# Antibody Recognition of a Cyanobacterial Peptidoglycan-Binding Protein

The target is a peptidoglycan-binding protein from Cyanophyceae, and the binder is an antibody Fv, numbered sequentially along each chain.

Target: MSQQHPSILSRGAQGPEVERLQGELTHLGYDLGSAGVDGIFGEYTEKAVIAFQKDNNITVDGIVGPETGKTLGARLAA

Starting design: VH: EVQLQESGPGLVKPGGSLSLSCAASGFTVNNKWMSWVRQTPERGLEWVAYIYPKSNNSYAPSTVKGRFTVSRDNAKNTLYLQMNSLTSEDTAVYYCAAYFRSKRKRTYYWGQGTLVTVSS VL: DIQMTQSPASLSASVGDRVTITCRASENILILLAWYQQKPGKSPKLLVYNANKLAEGVPSRFSGSGSGTDFSLTISSLQPEDFATYYCQHTYSESRTFGSGTKLEIK

Predicted structure:
Amino acid sequence: MSQQHPSILSRGAQGPEVERLQGELTHLGYDLGSAGVDGIFGEYTEKAVIAFQKDNNITVDGIVGPETGKTLGARLAA
Amino acid sequence: EVQLQESGPGLVKPGGSLSLSCAASGFTVNNKWMSWVRQTPERGLEWVAYIYPKSNNSYAPSTVKGRFTVSRDNAKNTLYLQMNSLTSEDTAVYYCAAYFRSKRKRTYYWGQGTLVTVSS
Amino acid sequence: DIQMTQSPASLSASVGDRVTITCRASENILILLAWYQQKPGKSPKLLVYNANKLAEGVPSRFSGSGSGTDFSLTISSLQPEDFATYYCQHTYSESRTFGSGTKLEIK
């Protein structure tokens, strides 16, 4: 089973868990802008989360909570 | 100039507690992701606690979860590590580290480390 | 839990040599791998983050590569200051586990 995110991540978050999220989104083909994996949950990371949520027919709020985290894990395992 | 200086009692008996401090200068501790990393010759490096910028949320791996707590004192610009229920396996050099990043530059600044010995 | 296996445990080389050190993760960690350098009696220094990005102040003779489970650090032309112990670390999960290290010694 793929790994769940340990905390809720949203616009303004920073640190290693944001870097992990950004690496996952990049692996799945989502665009993070020129900064890429920088450990800052900014506008481009939020847009990528929104796009991921839309693509997977889950709640679209730009926030990585349990639902989005579980869905990320499922997609990384596939 | 960025500087970090760890300090603490250094010696404690098994089952005991101690607190390490990390005095910082050249930056504001509250604005940085701050960590404690320990090292022994046999086990190498281990990330044992970290805390997010501008947050009271701290994290620790399962090996020390519930026993180690990280906190800040923003007035003193100082990071702390409270260590409880210590065993000989907690004997190590403990480093304080601060994560710095800009758009394309990232690094850690480290203290010199302080030895904690847990011995009966 | 994610285990990080470094090889070799030690190696000897001469100034000017090209060396490559490897690190294998027990599961896919994407690009979320860092490399550190540590000299005796000193604190660690970040060399590489996110598999192939050089940290601030790191000379261009250092390079990182890999993704998934297999990663390497290459030093293209060893300098006297490069003799040290090198550690890999995943940043994929909150454990942030380090490898056991590779000691690079002067021949």
């Amino acid at each position: 089973m793929s790994q769940q995110h340990p905390s809720i991540l949203s616009r303004g978050a920073q640190g290693p868990e944001v870097e992990r999220l950004q690496g996952e989104l990049t692996h799945l083909g989502y665009d993070l802008g020129s900064a890429g994996v920088d450990g800052i949950f900014g506008e481009y990371t939020e847009k990528a989360v929104i796009a991921f949520q839309k693509d997977n027919n889950i709640t679209v709020d730009g926030i990585v909570g349990p639902e989005t985290g579980k869905t990320l894990g499922a997609r990384l395992a596939a | 100039e960025v500087q970090l200086q760890e300090s603490g009692p250094g010696l404690v008996k098994p089952g005991g507690s101690l607190s390490l401090s990390c005095a910082a200068s050249g930056f504001t501790v509250n604005n940085k992701w701050m960590s404690w990393v320990r090292q022994t010759p046999e086990r190498g490096l281990e990330w044992v606690a970290y805390i997010y910028p501008k947050s009271n949320n701290s994290y620790a791996p399962s090996t020390v979860k519930g026993r180690f707590t990280v906190s800040r004192d923003n007035a003193k610009n100082t990071l702390y590590l409270q260590m409880n229920s210590l065993t000989s396996e907690d004997t190590a050099v403990y480093y304080c580290a601060a994560y710095f990043r800009s758009k394309r530059k990232r690094t850690y600044y480290w203290g010199q480390g302080t030895l904690v010995t847990v011995s009966s | 839990d994610i285990q990080m296996t470094q090889s070799p445990a030690s190696l000897s080389a001469s100034v000017g040599d090209r060396v490559t050190i490897t690190c294998r993760a027990s599961e896919n960690i994407l690009i979320l791998l860092a490399w550190y350098q540590q000299k005796p009696g000193k604190s660690p220094k970040l060399l590489v983050y996110n598999a192939n990005k050089l940290a601030e102040g790191v000379p261009s003779r250092f390079s990182g590569s890999g993704s998934g489970t297999d990663f390497s650090l290459t030093i293209s032309s060893l300098q006297p200051e490069d003799f040290a112990t090198y550690y890999c670390q995943h940043t994929y999960s909150e454990s942030r586990t380090f490898g056991s290290g590779t000691k690079l010694e002067i021949k």

Nothing here was measured at the bench; the structures and the effects on binding alike are a prediction model's output.

## VH Arg101Val with VL Arg96Tyr

The starting design served as the first current lead. In this candidate, VH Arg101, a CDR-H3 residue lying against target Asp38, became valine, and VL Arg96 in CDR-L3, which had no lasting contact with the target, became tyrosine. The binder bearing Arg101Val and Arg96Tyr was predicted to engage the target less tightly than the current lead did, so the lead was unchanged. Neither new side chain could be placed reliably. Valine cannot offer Asp38 a positive charge, which may have contributed, but the two mutations were not separated.

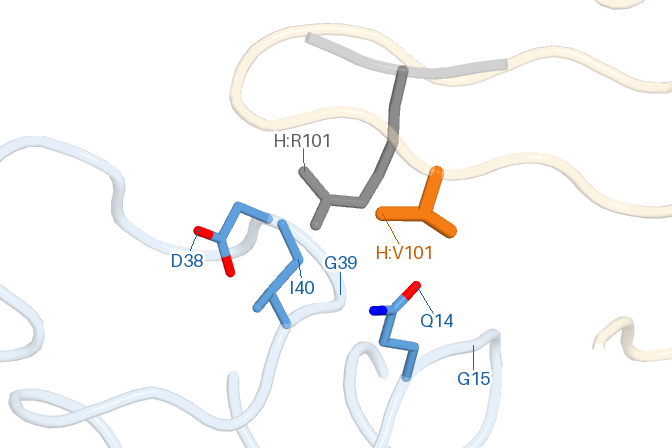
VH Arg101Val near target Asp38 and Ile40, with the old side chain in gray, the new one in orange and the target's residues in blue. Each close-up shows one of several predicted models, with close polar atoms joined by dashes; the text goes by what most predictions agree on, which may be fewer bonds.

## VH Tyr59Asp with VL Leu30Gln

VH Tyr59, in CDR-H2, made no lasting contact with the target; here it became aspartate. VL Leu30, in CDR-L1, lay against the helix residues Glu24 and His27 and became glutamine. The Tyr59Asp and Leu30Gln variant was predicted to bind the target worse, and the lead stayed in place. The model settled on no dependable position for either replacement. Glutamine gives up leucine's non-polar surface, a plausible cost, though the pairing leaves the blame unassigned.

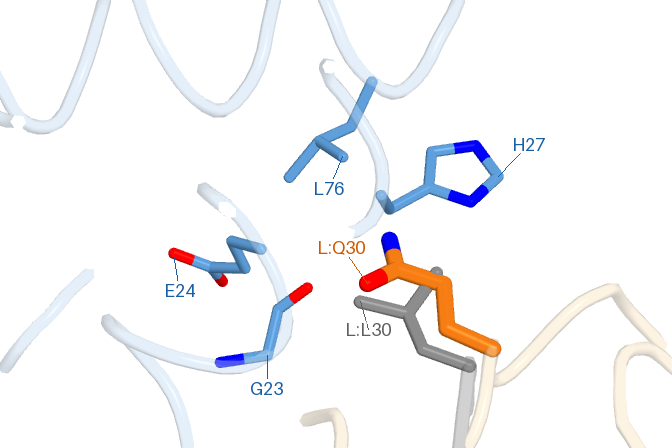
VL Leu30Gln beside target Glu24 and His27.

## VL Tyr92Thr

VL Tyr92, in CDR-L3, rested on target Arg20. This candidate replaced it with threonine alone. With Tyr92Thr, the binder was expected to bind less tightly, and the mutation was not kept. Threonine had no trustworthy placement at the interface. It is smaller than tyrosine and has no aromatic ring to lay against Arg20, which probably accounts for at least part of the loss.

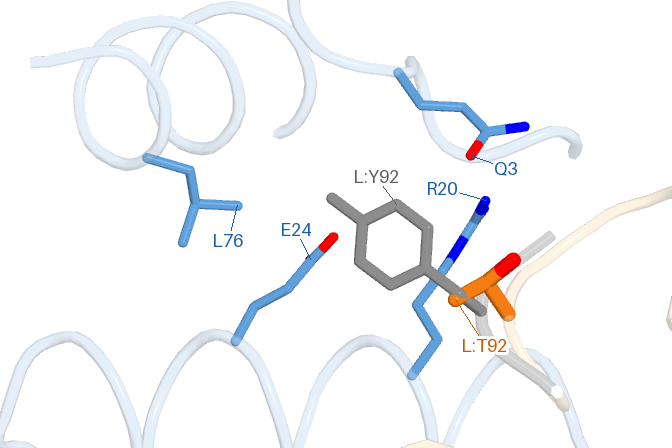
VL Tyr92Thr near target Arg20, laid onto the earlier design's pose.

## VL Tyr92Asp with VL Ser93Gly

The same tyrosine, still resting on Arg20, was now replaced by aspartate, while its neighbor Ser93, which made only slight contact with Arg20, became glycine. On this prediction, Tyr92Asp and Ser93Gly together would make binding stronger, and the pair became the current lead. Asp92 stayed against Arg20 and formed a salt bridge with it, Gly93 sat at the margin of Pro16, and VL Leu30 now reached Arg20 as well. The pairing of opposite charges is the likeliest source of the gain, but the share owed to each mutation was not resolved here.

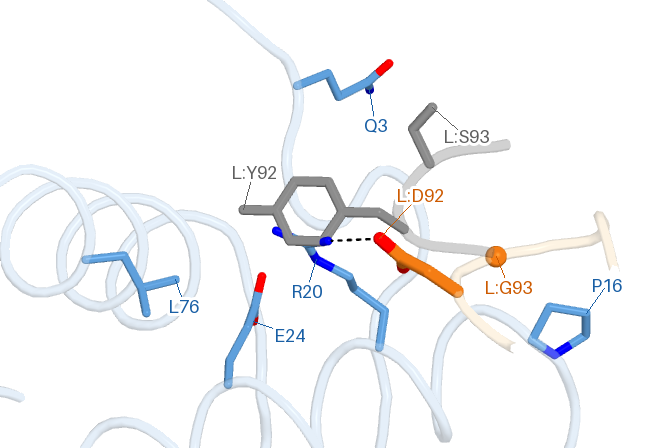
VL Tyr92Asp and Ser93Gly near target Arg20 and Pro16.

## VL Leu30Asn with VL Thr91Arg

In the new lead, VL Leu30 lay against target Arg20, Gly23, Glu24 and His27, and VL Thr91, in CDR-L3, lightly met Glu19. They became asparagine and arginine respectively. The binder bearing Leu30Asn and Thr91Arg was predicted to engage the target far less tightly than the current lead did, and it was set aside. Neither new residue had a position the model could support. Exchanging a non-polar side chain for a polar one at position 30 may have hurt, but Thr91Arg could also be responsible.

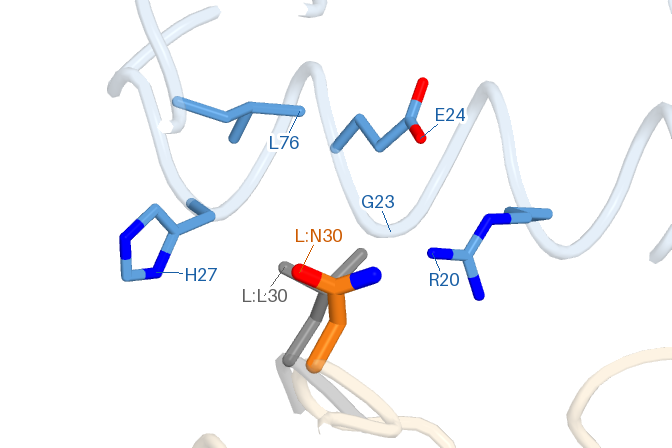
VL Leu30Asn among target Arg20, Gly23, Glu24 and His27.

## VH Tyr50Trp with VL Leu30Asn

Leu30Asn appeared again, this time alongside a change of VH Tyr50, a CDR-H2 residue grazing target Pro16, to tryptophan. The Tyr50Trp and Leu30Asn variant was predicted to bind the target far worse, leaving the lead as it was. Once more, both replacements lacked a reliable placement. Asparagine at VL position 30 had now featured in two poor candidates with different partners, which raises suspicion about it without isolating its effect.

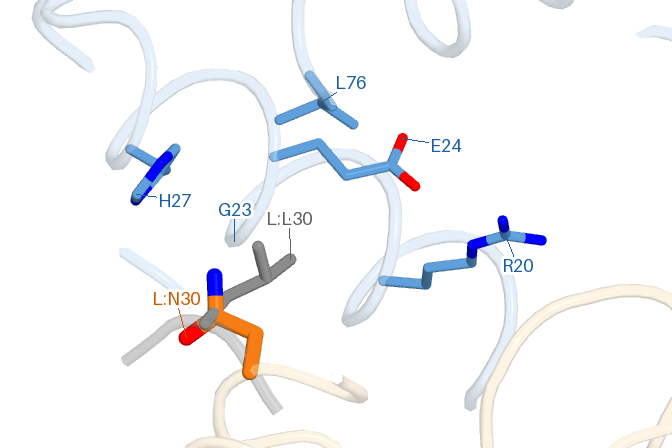
VL Leu30Asn, from the candidate that also carried VH Tyr50Trp, near target Glu24 and His27.

## VL Leu30Val

Here VL Leu30, with its contacts to Arg20, Gly23, Glu24 and His27, was changed on its own to valine. With Leu30Val, the binder was expected to bind far more tightly, and it became the current lead. Val30 kept the contacts with Glu24 and His27 but gave up those with Arg20 and Gly23. Elsewhere, VH Tyr52 came against Glu19, VH Pro53 against Ile40, and VH Ser55 hydrogen-bonded to Gln14, while VL Leu32 lost its contact with Val37 and VL Glu94 its contact with Pro16. Valine stays non-polar in a smaller form, which seems to suit this spot, though the contacts do not fully explain so large a gain.

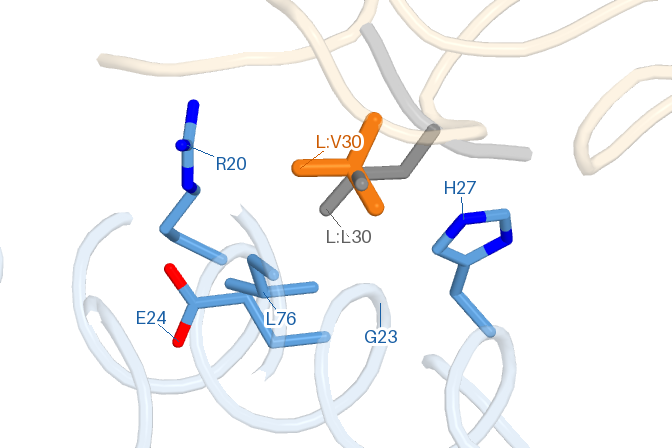
VL Leu30Val beside target Glu24 and His27.

## VL Thr91Ser

VL Thr91, at the edge of target Glu19, was replaced by serine. On this prediction, Thr91Ser would make binding weaker, and threonine was retained. Ser91 kept the same marginal contact with Glu19. Farther away, VH Pro53 left Ile40, and the side chain of VH Arg106 exchanged a hydrogen bond to the backbone of Ser34 for one to the backbone of Val37. Serine is threonine without a methyl group, and these contacts offer no clear account of why that mattered.

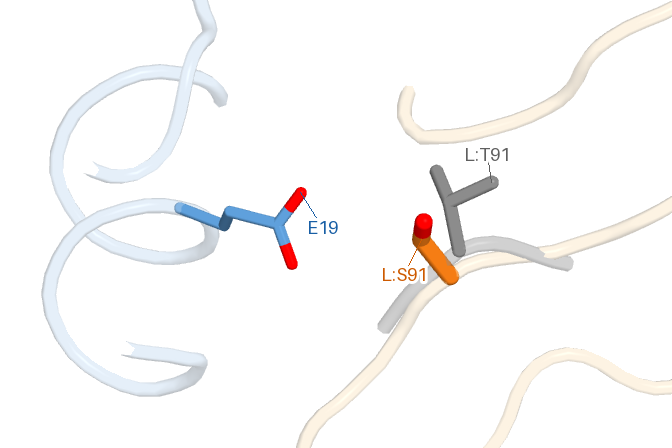
VL Thr91Ser near target Glu19.

## VH Arg101Tyr

VH Arg101, still lying against target Asp38, became tyrosine in this single-mutation candidate. The binder bearing Arg101Tyr was predicted to engage the target far less tightly than the current lead did, so arginine remained. Tyr101 still touched Asp38, but the whole pose shifted: VH Tyr52 lost its packing against Glu19, and VH Arg106 its hydrogen bond to the backbone of Ser34. Tyrosine fills space but carries no positive charge, a likely handicap beside an acidic residue.

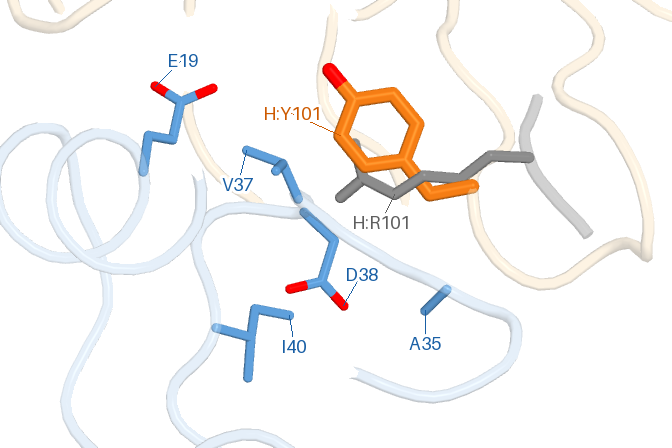
VH Arg101Tyr near target Asp38, Val37 and Ile40.

## VH Asn57Thr

VH Asn57, in CDR-H2, had no lasting contact with the target and became threonine. The Asn57Thr variant was predicted to bind the target about as well, and the lead was left unchanged. Thr57 made no lasting contact either. A swap between two small polar residues away from the target would be expected to matter little.

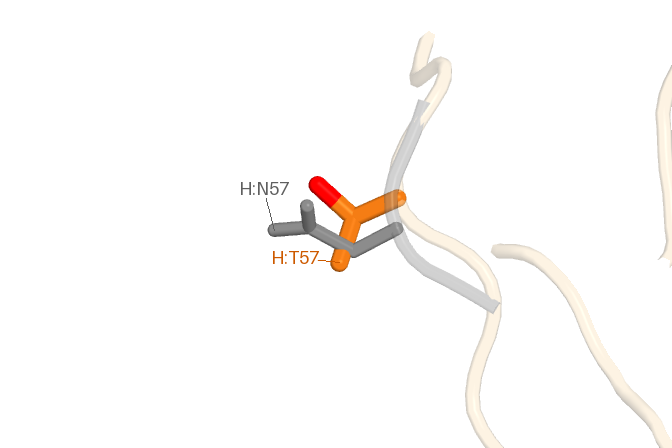
VH Asn57Thr, with no target residue close enough to be drawn.

## VH Tyr52Phe

VH Tyr52, in CDR-H2, lay against target Gln14, Gly15, Pro16, Glu19 and Gly39, and also hydrogen-bonded to Glu19. Phenylalanine took its place. With Tyr52Phe, the binder was expected to bind less tightly, and tyrosine stayed in the lead. Phe52 kept most of the packing but lost the hydrogen bond to Glu19 and the contact with Gln14; VH Pro53 also left Ile40, and VH Ser55 no longer bonded to Gln14. Phenylalanine lacks tyrosine's hydroxyl group, so the lost polar contact is a reasonable explanation.

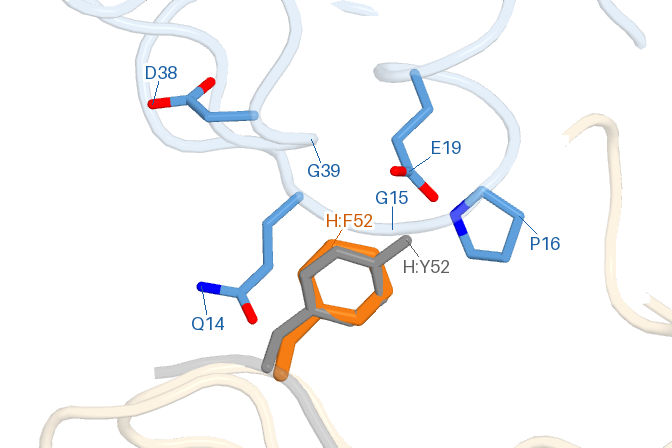
VH Tyr52Phe among target Gln14, Pro16 and Glu19.

## VL Ile31Lys

VL Ile31, in CDR-L1, lay against target Gly23, Thr26 and His27, and was replaced by lysine. On this prediction, Ile31Lys would make binding much weaker, and isoleucine was kept. The model found no convincing position for Lys31. A charged side chain probably cannot replace the non-polar contact that isoleucine made with this stretch of helix.

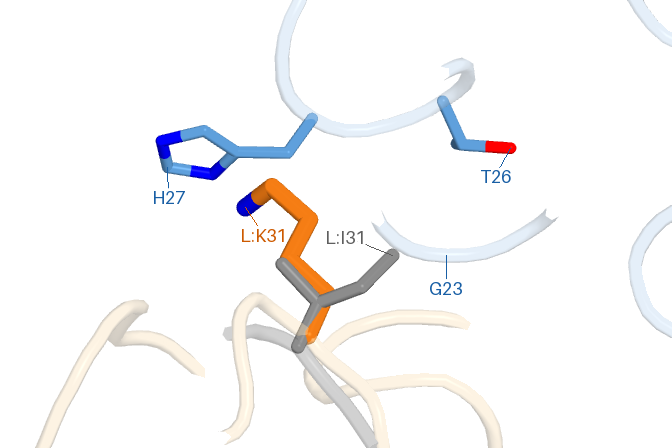
VL Ile31Lys near target Gly23, Thr26 and His27.

## VH Tyr59Ser with VL Asp92Thr

In the current lead, VH Tyr59 lay against target Pro16, and VL Asp92 held its salt bridge with Arg20. The first became serine and the second threonine. The binder bearing Tyr59Ser and Asp92Thr was predicted to engage the target far less tightly than the current lead did, and neither mutation was adopted. Both new side chains went without a dependable placement. Threonine cannot form the salt bridge and serine lacks the aromatic ring, so either loss, or both, could lie behind the result.

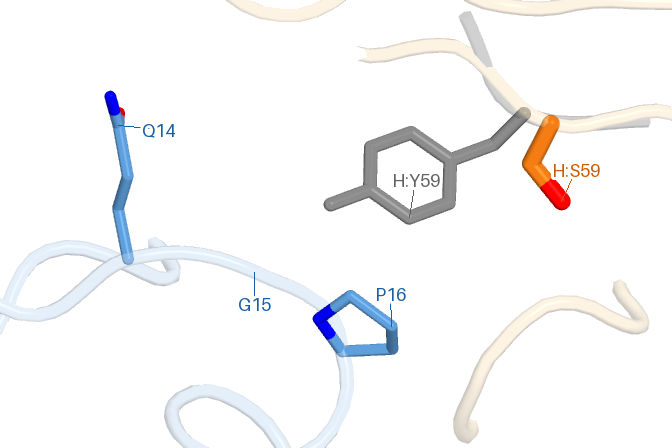
VH Tyr59Ser near target Pro16, Gln14 and Gly15.

## VH Tyr99Arg

VH Tyr99, in CDR-H3, had no lasting contact with the target before it became arginine. The Tyr99Arg variant was predicted to bind the target better, and it became the current lead. The side chain of Arg99 lay against Asp38 and hydrogen-bonded to its backbone. VH Arg101 moved from Asp38 to Ser34, where VH Arg104 joined it, and VH Arg106 hydrogen-bonded to the backbone of Val37. In exchange, VH Tyr52 lost its packing against Pro16 and Glu19. A positive charge beside acidic Asp38 is the probable benefit.

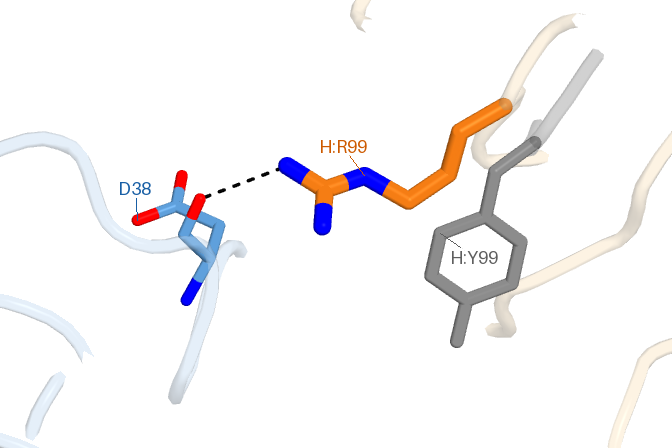
VH Tyr99Arg beside target Asp38.

## VL Asn50Gly

VL Asn50, in CDR-L2, lay against target Val37 and was changed to glycine. With Asn50Gly, the binder was expected to bind just as tightly, and asparagine was kept. Gly50 made no lasting contact with the target, while VL Thr91 gained a hydrogen bond to Glu19. The contact with Val37 therefore seems to contribute little, or its loss was offset elsewhere.

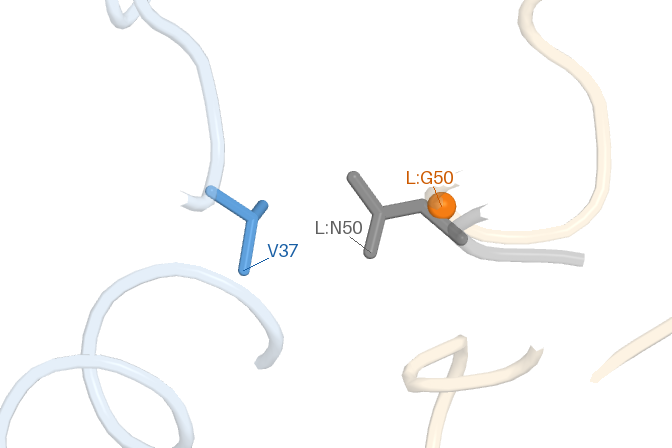
VL Asn50Gly near target Val37.

## VL Gly93Ser

VL Gly93, at the margin of target Pro16, was returned to the serine of the starting design. On this prediction, Gly93Ser would make binding no different, and the lead kept glycine. Ser93 met Pro16 just as lightly. Since either residue served here, the earlier gain from Tyr92Asp with Ser93Gly more likely came from Asp92, although that mutation was never examined alone.

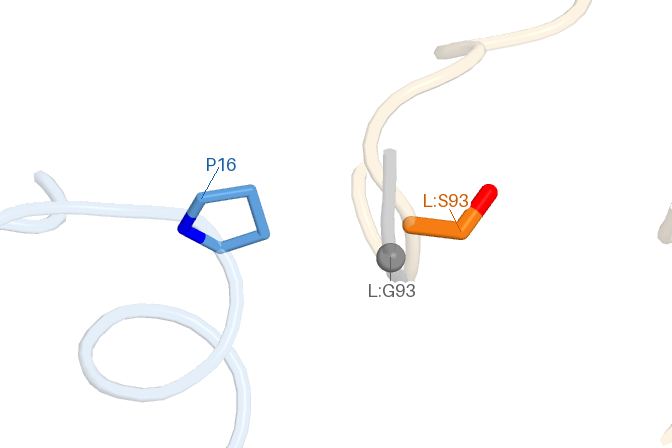
VL Gly93Ser near target Pro16.

## VL Ile29Thr

VL Ile29, in CDR-L1, only just reached target Arg20, and threonine replaced it. The binder bearing Ile29Thr was predicted to engage the target far less tightly than the current lead did, so isoleucine stayed. Thr29 made no lasting contact. The backbone of VL Asn28 lost its hydrogen bond to Arg20, and VH Arg101 and Arg104 no longer packed against Ser34. New contacts included a hydrogen bond from the backbone of VH Arg104 to Ser34. Threonine is more polar than isoleucine, but so slight an original contact does not explain the size of the loss.

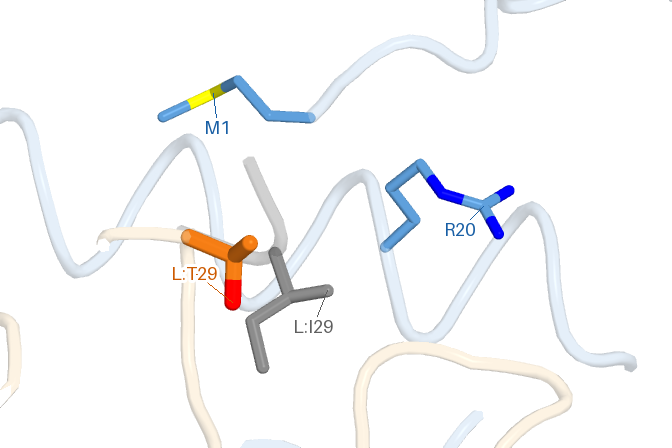
VL Ile29Thr near target Arg20.

## VL Asn50Asp

VL Asn50, lying against target Val37, became aspartate. The Asn50Asp variant was predicted to bind the target about as well, and asparagine was retained. Asp50 kept the contact with Val37. With glycine also tolerated here, the position appears insensitive to both side-chain size and negative charge.

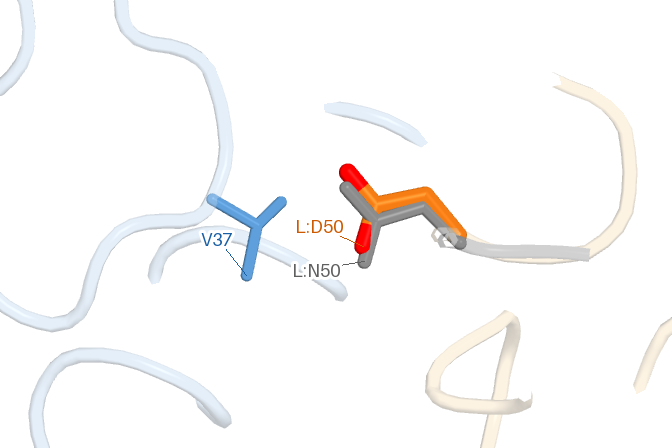
VL Asn50Asp near target Val37.

## The Final Lead

The best design overall was the lead carrying VH Tyr99Arg and VL Leu30Val, Tyr92Asp and Ser93Gly. It was predicted to bind far more tightly than the starting design.

Final design: VH: EVQLQESGPGLVKPGGSLSLSCAASGFTVNNKWMSWVRQTPERGLEWVAYIYPKSNNSYAPSTVKGRFTVSRDNAKNTLYLQMNSLTSEDTAVYYCAARFRSKRKRTYYWGQGTLVTVSS VL: DIQMTQSPASLSASVGDRVTITCRASENIVILLAWYQQKPGKSPKLLVYNANKLAEGVPSRFSGSGSGTDFSLTISSLQPEDFATYYCQHTDGESRTFGSGTKLEIK

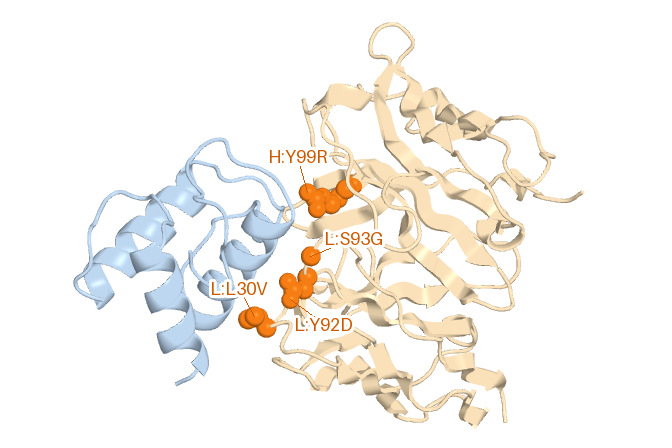
The whole final complex, with the target in pale blue, the binder in pale orange and the side chains that differ from the start as orange spheres.

## What This Target Wants from a Binder

The predictions favor positive charge in CDR-H3 facing the target's loop from Ser34 to Asp38. Arginine at VH 99 helped, and arginine at VH 101 outperformed tyrosine; valine there also fared poorly, but only alongside another mutation. At VH 52, in CDR-H2, they favor tyrosine, whose ring and hydroxyl group both appear useful near Glu19.

Against the target helix, CDR-L1 seems to need non-polar side chains: valine at VL 30, and isoleucine at VL 31 and 29. Lysine at 31 and threonine at 29 were costly. Glutamine and asparagine at 30 appeared only in weaker candidates, always with a second mutation, so the case against them is suggestive rather than settled.

At VL 92, aspartate suits basic Arg20, and threonine is best avoided: it weakened binding when it replaced tyrosine alone, and a candidate in which it replaced aspartate, along with a second change, also did badly. Threonine is preferred over serine at VL 91, for reasons the contacts leave open. VL 50 and 93 and VH 57 tolerated the changes tried, so they appear to offer freedom rather than affinity.